The surface that the binder covers is a patch of helices and adjoining loops, where acidic side chains lie close to aromatic and aliphatic ones. It belongs to an MmcQ/YjbR family DNA-binding protein from the Rhizobium/Agrobacterium group, and the binder is a nanobody. All structures and verdicts on binding here come from computation, not experiment.

Target sequence: MRTEDLEKWAMSLPGAVESAHFGKRDFRVGKRIFMSLPEAGRAVVKFTPDQQKLFLETEPGVCAAVPGGWGAKGWTSVYFADAEEDIIGHVMETAWRNVAPKGLLKPAHQAE

Starting nanobody: QVQLVESGGGSVQPGESLRLSCQASGRGSRLQIMAWYRQAPGKQRELVARILLLGYAVYGDSAWGRFTISRDNTRNTVYLQMTSLNVEDTAVYYCNGIRFTSSGGSGANEYWGRGTQVTVSS

Backbone model:
Amino acid sequence: MRTEDLEKWAMSLPGAVESAHFGKRDFRVGKRIFMSLPEAGRAVVKFTPDQQKLFLETEPGVCAAVPGGWGAKGWTSVYFADAEEDIIGHVMETAWRNVAPKGLLKPAHQAE
Amino acid sequence: QVQLVESGGGSVQPGESLRLSCQASGRGSRLQIMAWYRQAPGKQRELVARILLLGYAVYGDSAWGRFTISRDNTRNTVYLQMTSLNVEDTAVYYCNGIRFTSSGGSGANEYWGRGTQVTVSS
Repeated sequence: MRTEDLEKWAMSLPGAVESAHFGKRDFRVGKRIFMSLPEAGRAVVKFTPDQQKLFLETEPGVCAAVPGGWGAKGWTSVYFADAEEDIIGHVMETAWRNVAPKGLLKPAHQAE
Repeated sequence: QVQLVESGGGSVQPGESLRLSCQASGRGSRLQIMAWYRQAPGKQRELVARILLLGYAVYGDSAWGRFTISRDNTRNTVYLQMTSLNVEDTAVYYCNGIRFTSSGGSGANEYWGRGTQVTVSS
């Protein structure tokens, strides 16, 4: 996935805005960051520790914990260039949901 | 190229229900975001509901509490269950879908159906 495709996808999420934090690009909803782009080919998202564990186990070539205490809190590097699109979508939507304000959005109803 | 085909439109009386369907077909028809829009005569097209890849739904003000969007990713289909319909819901309802891919040209990542008419009248 190219960086511009990732950016378009991030901006399509409800309430998403692009911003900067110390000169680094980030994507926010409700003033909270759900994804940042510290360098080419690598995004950083915040998962819960349980979400991070699952992604590290299932997608070890795509996801890696950020070093140190931030990684232990769930901050996760995502190497998106060669990753499957559906994996990147799952990562991004999970991170977005973690920070999206409930008053802005109505939760999905699972209809099968 | 992806094709979106709406169905389930028709004429109903106020207070009745309808279920719209939209099936995506063709190469790359797994769309990551799907939505329903509507356009009443003389009005701007407006978002009714949007559904994300993992089933998270967002509703426009006109749909809140009355309509439910859902998707079946195995059939590449999105649904809109409409209840408590009133005359203000009379519009053409359009299926919309987005795919984020490296192969997209300008505008190639967004797809629209031709629309299905919903008419609510006594």

Residues are numbered sequentially along each chain, without an antibody numbering scheme. In the starting model, the binder's CDR1 reaches target W9, E85 and D86. CDR2 lies across target P14, H90, E93, W96 and R97, while CDR3 meets target D5, K8, W9, S12 and E85. Every edit is made in the binder, and each mutant is built from and compared with the incumbent, the leading design at that point.

## Mutant 1: Q32->K

With Q32->K in CDR1, predicted affinity falls. The binder's glutamine rests against target W9 and hydrogen-bonds to target E85. Lysine looks suited to this acidic neighborhood, yet the mutant cannot be placed reliably on the target, and the contacts do not explain why. The starting design remains the incumbent.

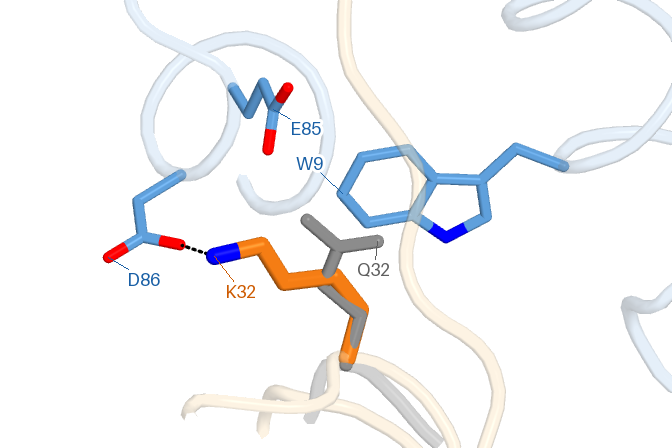
Q32->K is shown near target W9, E85 and D86, with the old side chain gray, the new one orange and target residues blue. Throughout, dashed lines are the polar contacts of just the one model drawn; the description keeps to bonds found in a majority of the models.

## Mutant 2: R30->G/L52->T

The pair R30->G/L52->T ranks far worse and has no dependable docked model. Binder R30 in CDR1 forms a salt bridge with target D86, and L52 in CDR2 nestles against target P14, E93 and W96. Glycine removes the charge and threonine shrinks the nonpolar surface, so either could be responsible.

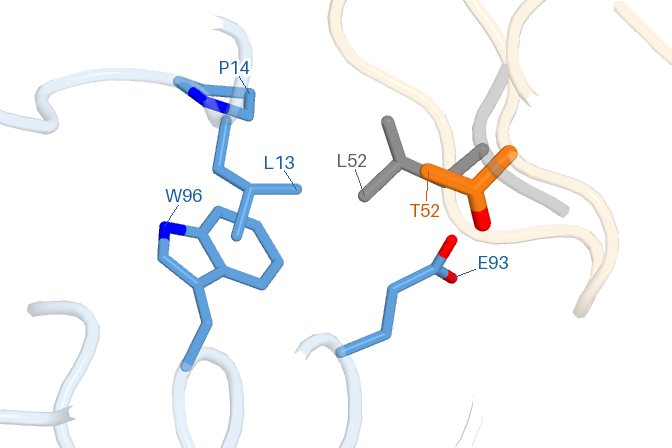
L52->T is overlaid on the earlier pose, beside target L13, P14, E93 and W96.

## Mutant 3: L53->D/G55->R

L53->D/G55->R, both in CDR2, is computed to be strongly unfavorable, leaving the binder's placement uncertain. The backbone of binder L53 hydrogen-bonds to target E93, whereas G55 has no lasting contact. Aspartate may be repelled by that glutamate, or the loop may need glycine's conformational freedom.

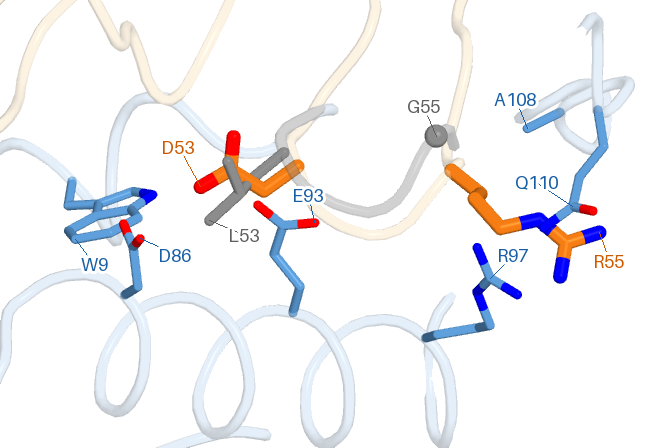
L53->D/G55->R is superimposed on the earlier pose, with target D86, E93 and R97 among its neighbors.

## Mutant 4: L53->V/S102->W

The modelled interface deteriorates sharply with L53->V/S102->W, and no trustworthy arrangement emerges. Both original residues make backbone hydrogen bonds, binder L53 to target E93 and binder S102, in CDR3, to target D5. Side chains can still disturb such bonds: valine branches close to the backbone, and tryptophan needs far more room than serine.

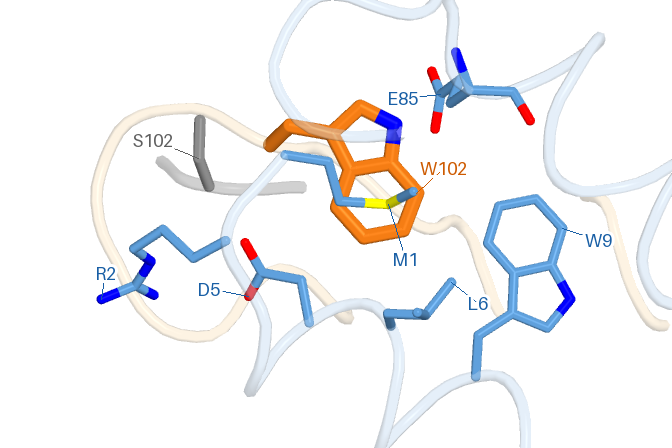
S102->W appears with target residues including M1, R2 and D5.

## Mutant 5: Q32->K/I98->M

Q32->K/I98->M ranks better and becomes the incumbent. Binder K32 keeps the contact with target W9 and forms salt bridges with target E85 and D86. In CDR3, M98 reaches target S12, which I98 does not steadily touch. Binder I33 also gains contact with that serine, while binder R99 loses its salt bridge to target E85.

Since Q32->K alone ranks worse, methionine makes the difference in this background, perhaps because its flexible chain lets the loops settle where lysine can reach the acids. Its effect without lysine is untested.

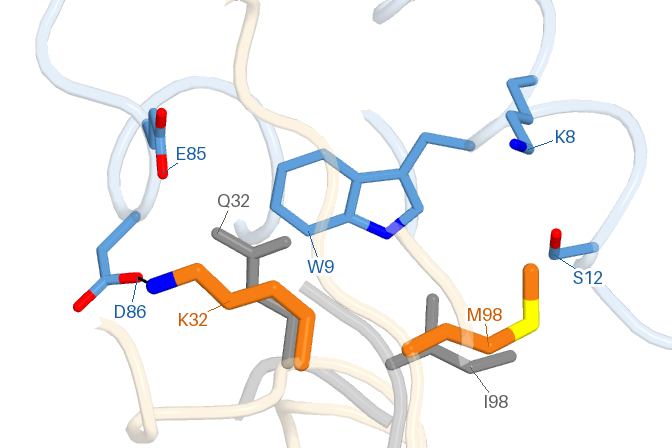
Q32->K/I98->M is drawn with target K8, W9, S12, E85 and D86.

## Mutant 6: L52->S/M98->K

Predicted affinity drops steeply for L52->S/M98->K, whose docking is unresolved. In the incumbent, binder L52 sits among target L13, P14, E93 and W96, and binder M98 leans on target S12. Serine probably leaves the first site underfilled, while lysine brings a charge to the second. Their costs cannot be separated.

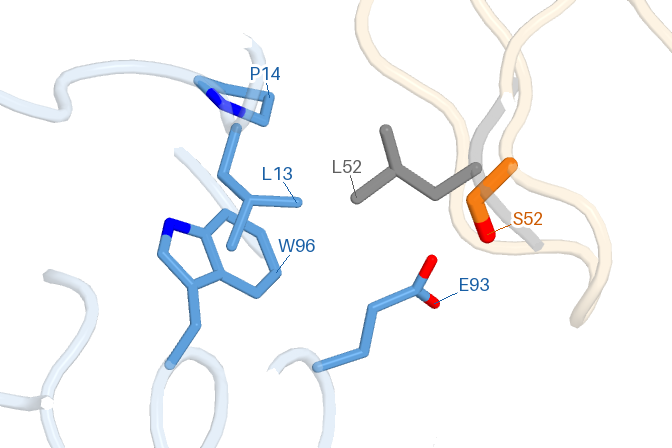
L52->S is placed on the earlier pose, next to target L13, P14, E93 and W96.

## Mutant 7: F100->K/G105->E

F100->K/G105->E, in CDR3, ranks far below the incumbent, and the model finds no convincing fit. Binder F100 lies against target K8, W9 and S12, while G105 has no regular partner. Trading an aromatic ring for a positive charge beside a target lysine is plausibly costly, although the new glutamate may contribute.

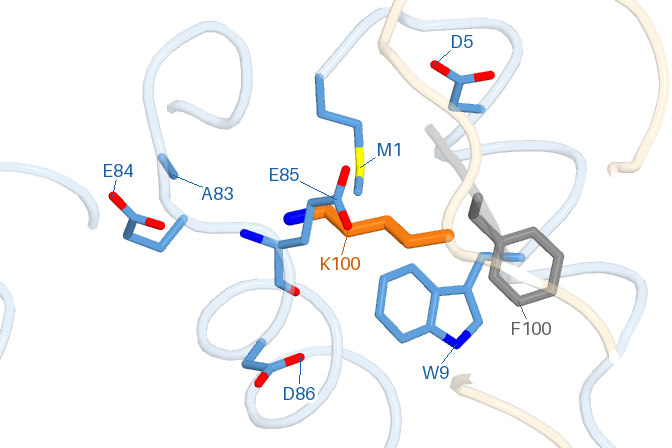
F100->K is overlaid on the earlier pose, with target D5, W9 and E85 among the residues drawn.

## Mutant 8: V58->Q

The modelled interface improves with V58->Q in CDR2, and the edit is carried forward. Glutamine touches target P14, as valine does. Elsewhere, the binder's framework residue W64 gains contact with target Q110, and binder L53 loses contact with target W9. This suggests a small shift in seating, but the contacts offer no clear reason for the gain.

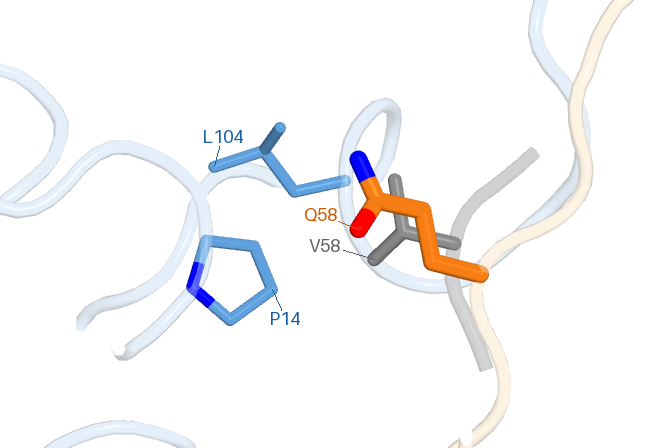
V58->Q is shown beside target P14 and L104.

## Mutant 9: L52->F/L53->I

L52->F/L53->I is computed to be highly unfavorable, with no reliable binding geometry. Binder L52 occupies the site by target P14 and W96, and L53 lies against target D86 and G89 while its backbone bonds to target E93. Both replacements are hydrophobic, so shape is the likelier problem, whether the broad ring or the relocated branch.

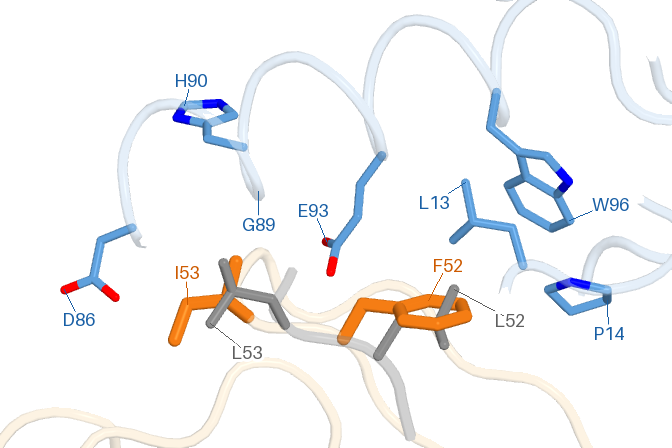
L52->F/L53->I is drawn with target residues including P14, G89, E93 and W96.

## Mutant 10: Y56->I/G105->W

With Y56->I/G105->W, predicted affinity falls a long way and the complex becomes ill defined. Binder Y56 in CDR2 rests on target W96, and G105 only grazes target R2. Isoleucine gives up a contact between aromatic residues, and tryptophan may crowd CDR3. Neither edit is tested alone.

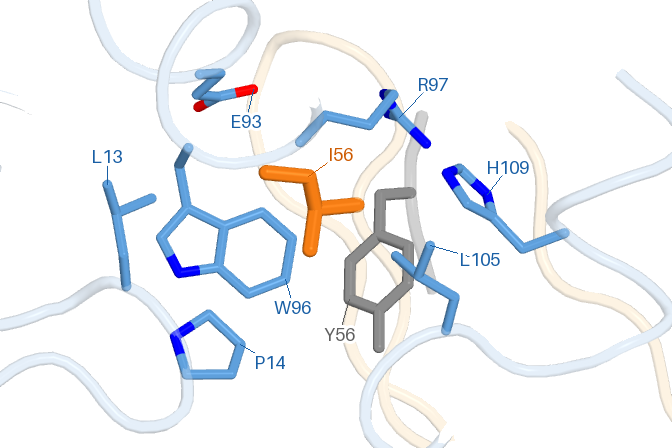
Y56->I appears among target residues including P14, W96 and R97.

## Mutant 11: M98->Y

M98->Y ranks much worse. In this incumbent, binder M98 only brushes target S12, yet the tyrosine mutant cannot be docked with any certainty. So light a contact hardly explains the loss. The position may matter more for how the binder's loops fit together, with methionine adapting where a rigid ring cannot.

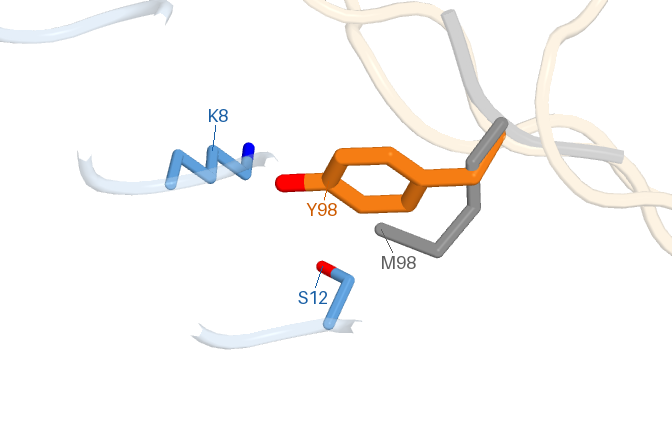
M98->Y is superimposed on the earlier pose, near target K8 and S12.

## Mutant 12: L52->K

The single edit L52->K makes the modelled interface deteriorate severely, and no credible pose remains. Lysine might seem a partner for target E93, but the binder's leucine also touches target L13, P14 and W96. Burying a charge among those nonpolar groups probably costs more than an ion pair could repay.

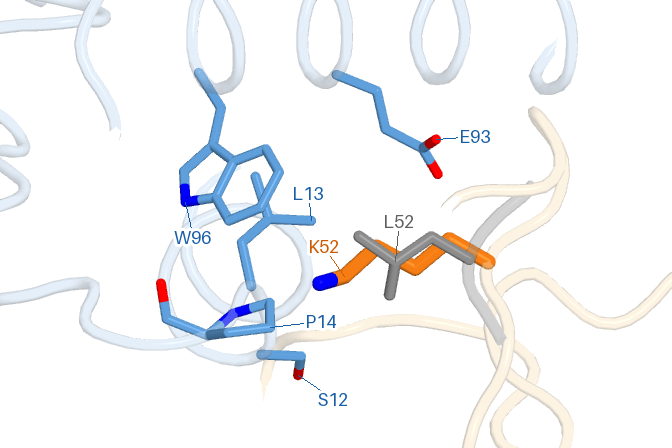
L52->K is set on the earlier pose, with target S12, L13, P14, E93 and W96.

## Mutant 13: S102->I/G105->A

For S102->I/G105->A, predicted affinity is much lower, and the binder adopts a different pose. Binder S102 touches target M1 and R2 and bonds through its backbone to target D5. I102 instead meets target F55 and H90, with a backbone hydrogen bond to the histidine, and binder A105 lacks glycine's faint contact with target R2. The new contacts evidently do not compensate for the old arrangement, though either edit could cause the move.

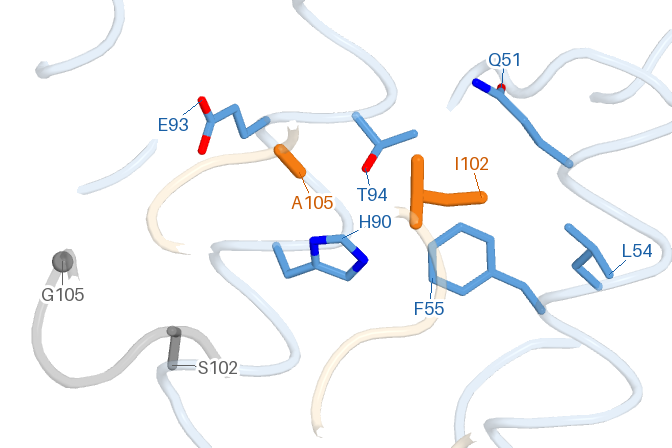
S102->I/G105->A is shown with the old binder laid onto the new pose, near target F55, H90 and E93.

## Mutant 14: T101->I

T101->I in CDR3 is computed to be very unfavorable. The binder's threonine lightly touches target R2, D5 and E85, whereas isoleucine presses against E85 alone. Replacing a hydroxyl with hydrocarbon may shield that carboxylate from water without offering it a hydrogen bond. Closer contact need not mean better contact.

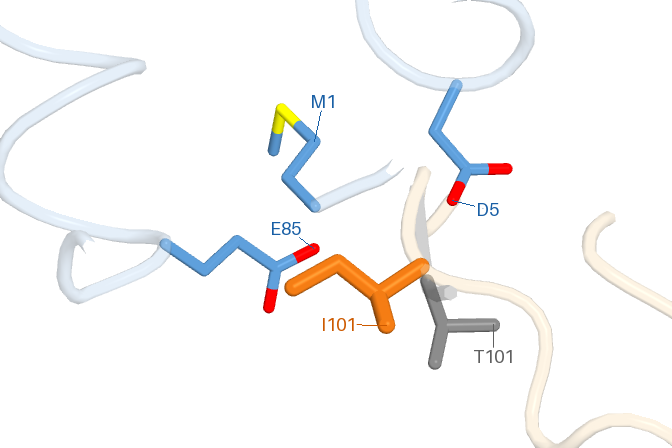
T101->I is drawn beside target M1, D5 and E85.

## Mutant 15: F100->R/S102->R

F100->R/S102->R ranks far worse, with the binder's position left in doubt. Binder F100 covers target K8 and W9, and S102 sits by target M1, R2 and D5. Although acids lie nearby, each arginine would also approach a positive side chain, so repulsion and crowding are both plausible.

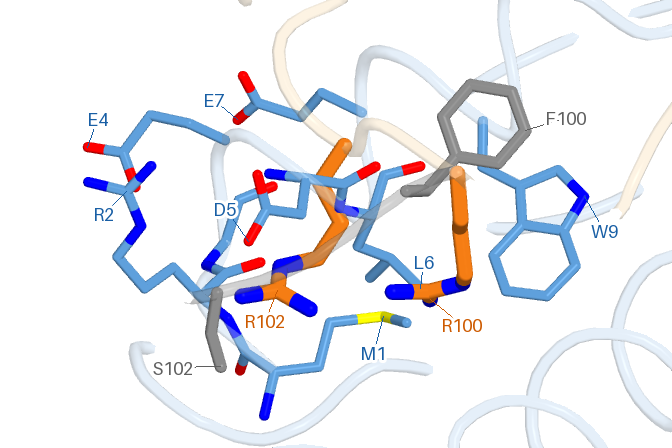
F100->R/S102->R is overlaid on the earlier pose, with target R2, D5 and W9 among the residues shown.

## Mutant 16: L52->H

Predicted affinity plunges with L52->H, and the model settles on no firm placement. Histidine puts a flat, polar ring where the binder's leucine fits among target L13, P14, E93 and W96. Together with the other replacements here, this suggests a site that selects for both nonpolar character and shape.

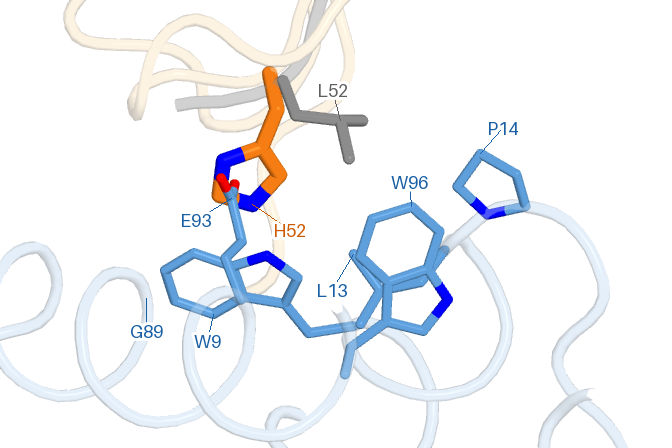
L52->H is laid over the earlier pose, near target L13, P14, E93 and W96.

## Mutant 17: I33->P

I33->P in CDR1 ranks worse. Proline loses isoleucine's contact with target S12, and binder W64 parts from target Q110. Some contacts are gained: binder K32 against target D86, binder L53 against target H90, and a hydrogen bond between the backbones of binder A57 and target K106. These apparently fail to offset the losses or proline's constraint on the loop, so isoleucine stays.

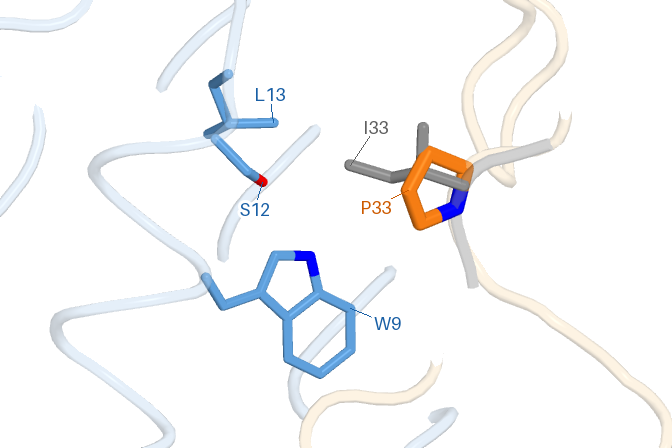
I33->P appears with target W9, S12 and L13.

## Mutant 18: R99->S/N109->Y

With R99->S/N109->Y in CDR3, predicted affinity rises, and both edits are kept. Neither arginine nor serine at binder position 99 touches the target consistently. Binder N109 merely skims target K8, whereas Y109 lies against target D5 and K8 and hydrogen-bonds to D5. A ring tipped with a hydroxyl suits this pairing of lysine's hydrocarbon stem and a carboxylate. Tyrosine is thus the more visible explanation, but serine's share is unknown.

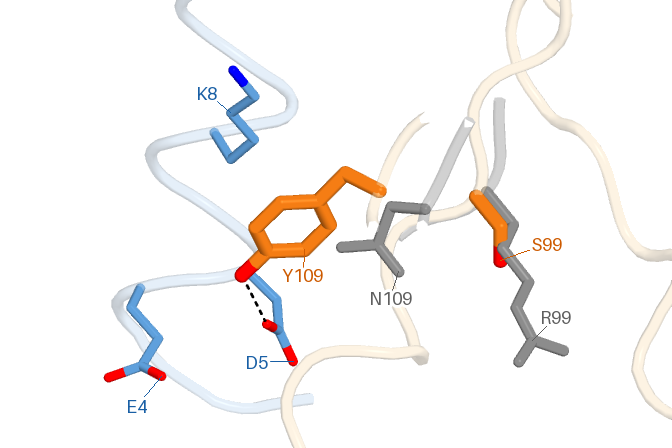
R99->S/N109->Y is drawn with target E4, D5 and K8.

## What the target wants

The best design overall carries Q32->K/V58->Q/I98->M/R99->S/N109->Y. It ranks far better than the starting nanobody, and its interface is modelled with confidence.

Final nanobody: QVQLVESGGGSVQPGESLRLSCQASGRGSRLKIMAWYRQAPGKQRELVARILLLGYAQYGDSAWGRFTISRDNTRNTVYLQMTSLNVEDTAVYYCNGMSFTSSGGSGAYEYWGRGTQVTVSS

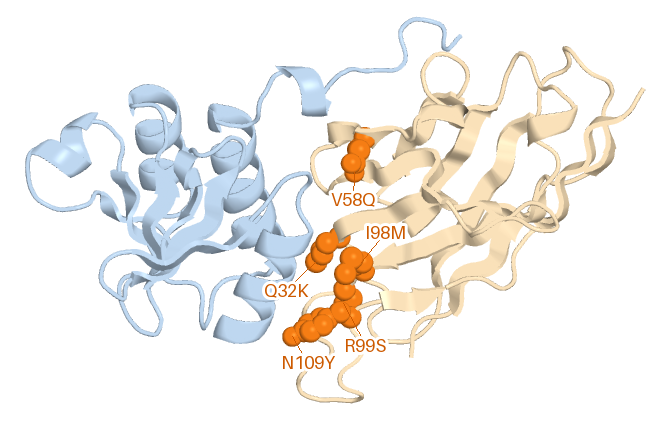
The whole final complex shows the target in pale blue and the binder in pale orange, with side chains that differ from the start as orange spheres.

In the binder's CDR2, the predictions favor leucine at 52, against target L13, P14, E93 and W96, and glutamine over valine at 58. They also support retaining L53 and L54, whose backbones bond to target E93, and Y56 against target W96 and R97, although none of these is tested alone.

In CDR1 and CDR3, they favor binder K32 facing target E85 and D86 when flexible M98 accompanies it, with I33 beside target S12. Small, polar threonine is preferred at 101. Aromatic side chains complete the modelled interface, binder F100 over target K8 and W9 and binder Y109, introduced with S99, at target D5 and K8.

The edits to avoid, on these predictions, are charged or polar residues at binder position 52, tyrosine at 98, isoleucine at 101 and proline at 33. Paired edits also caution against positive charge at 100 and bulk at 102. Despite the target's many acids, added positive charge is favored only in the one setting where the modelled loops present it to them.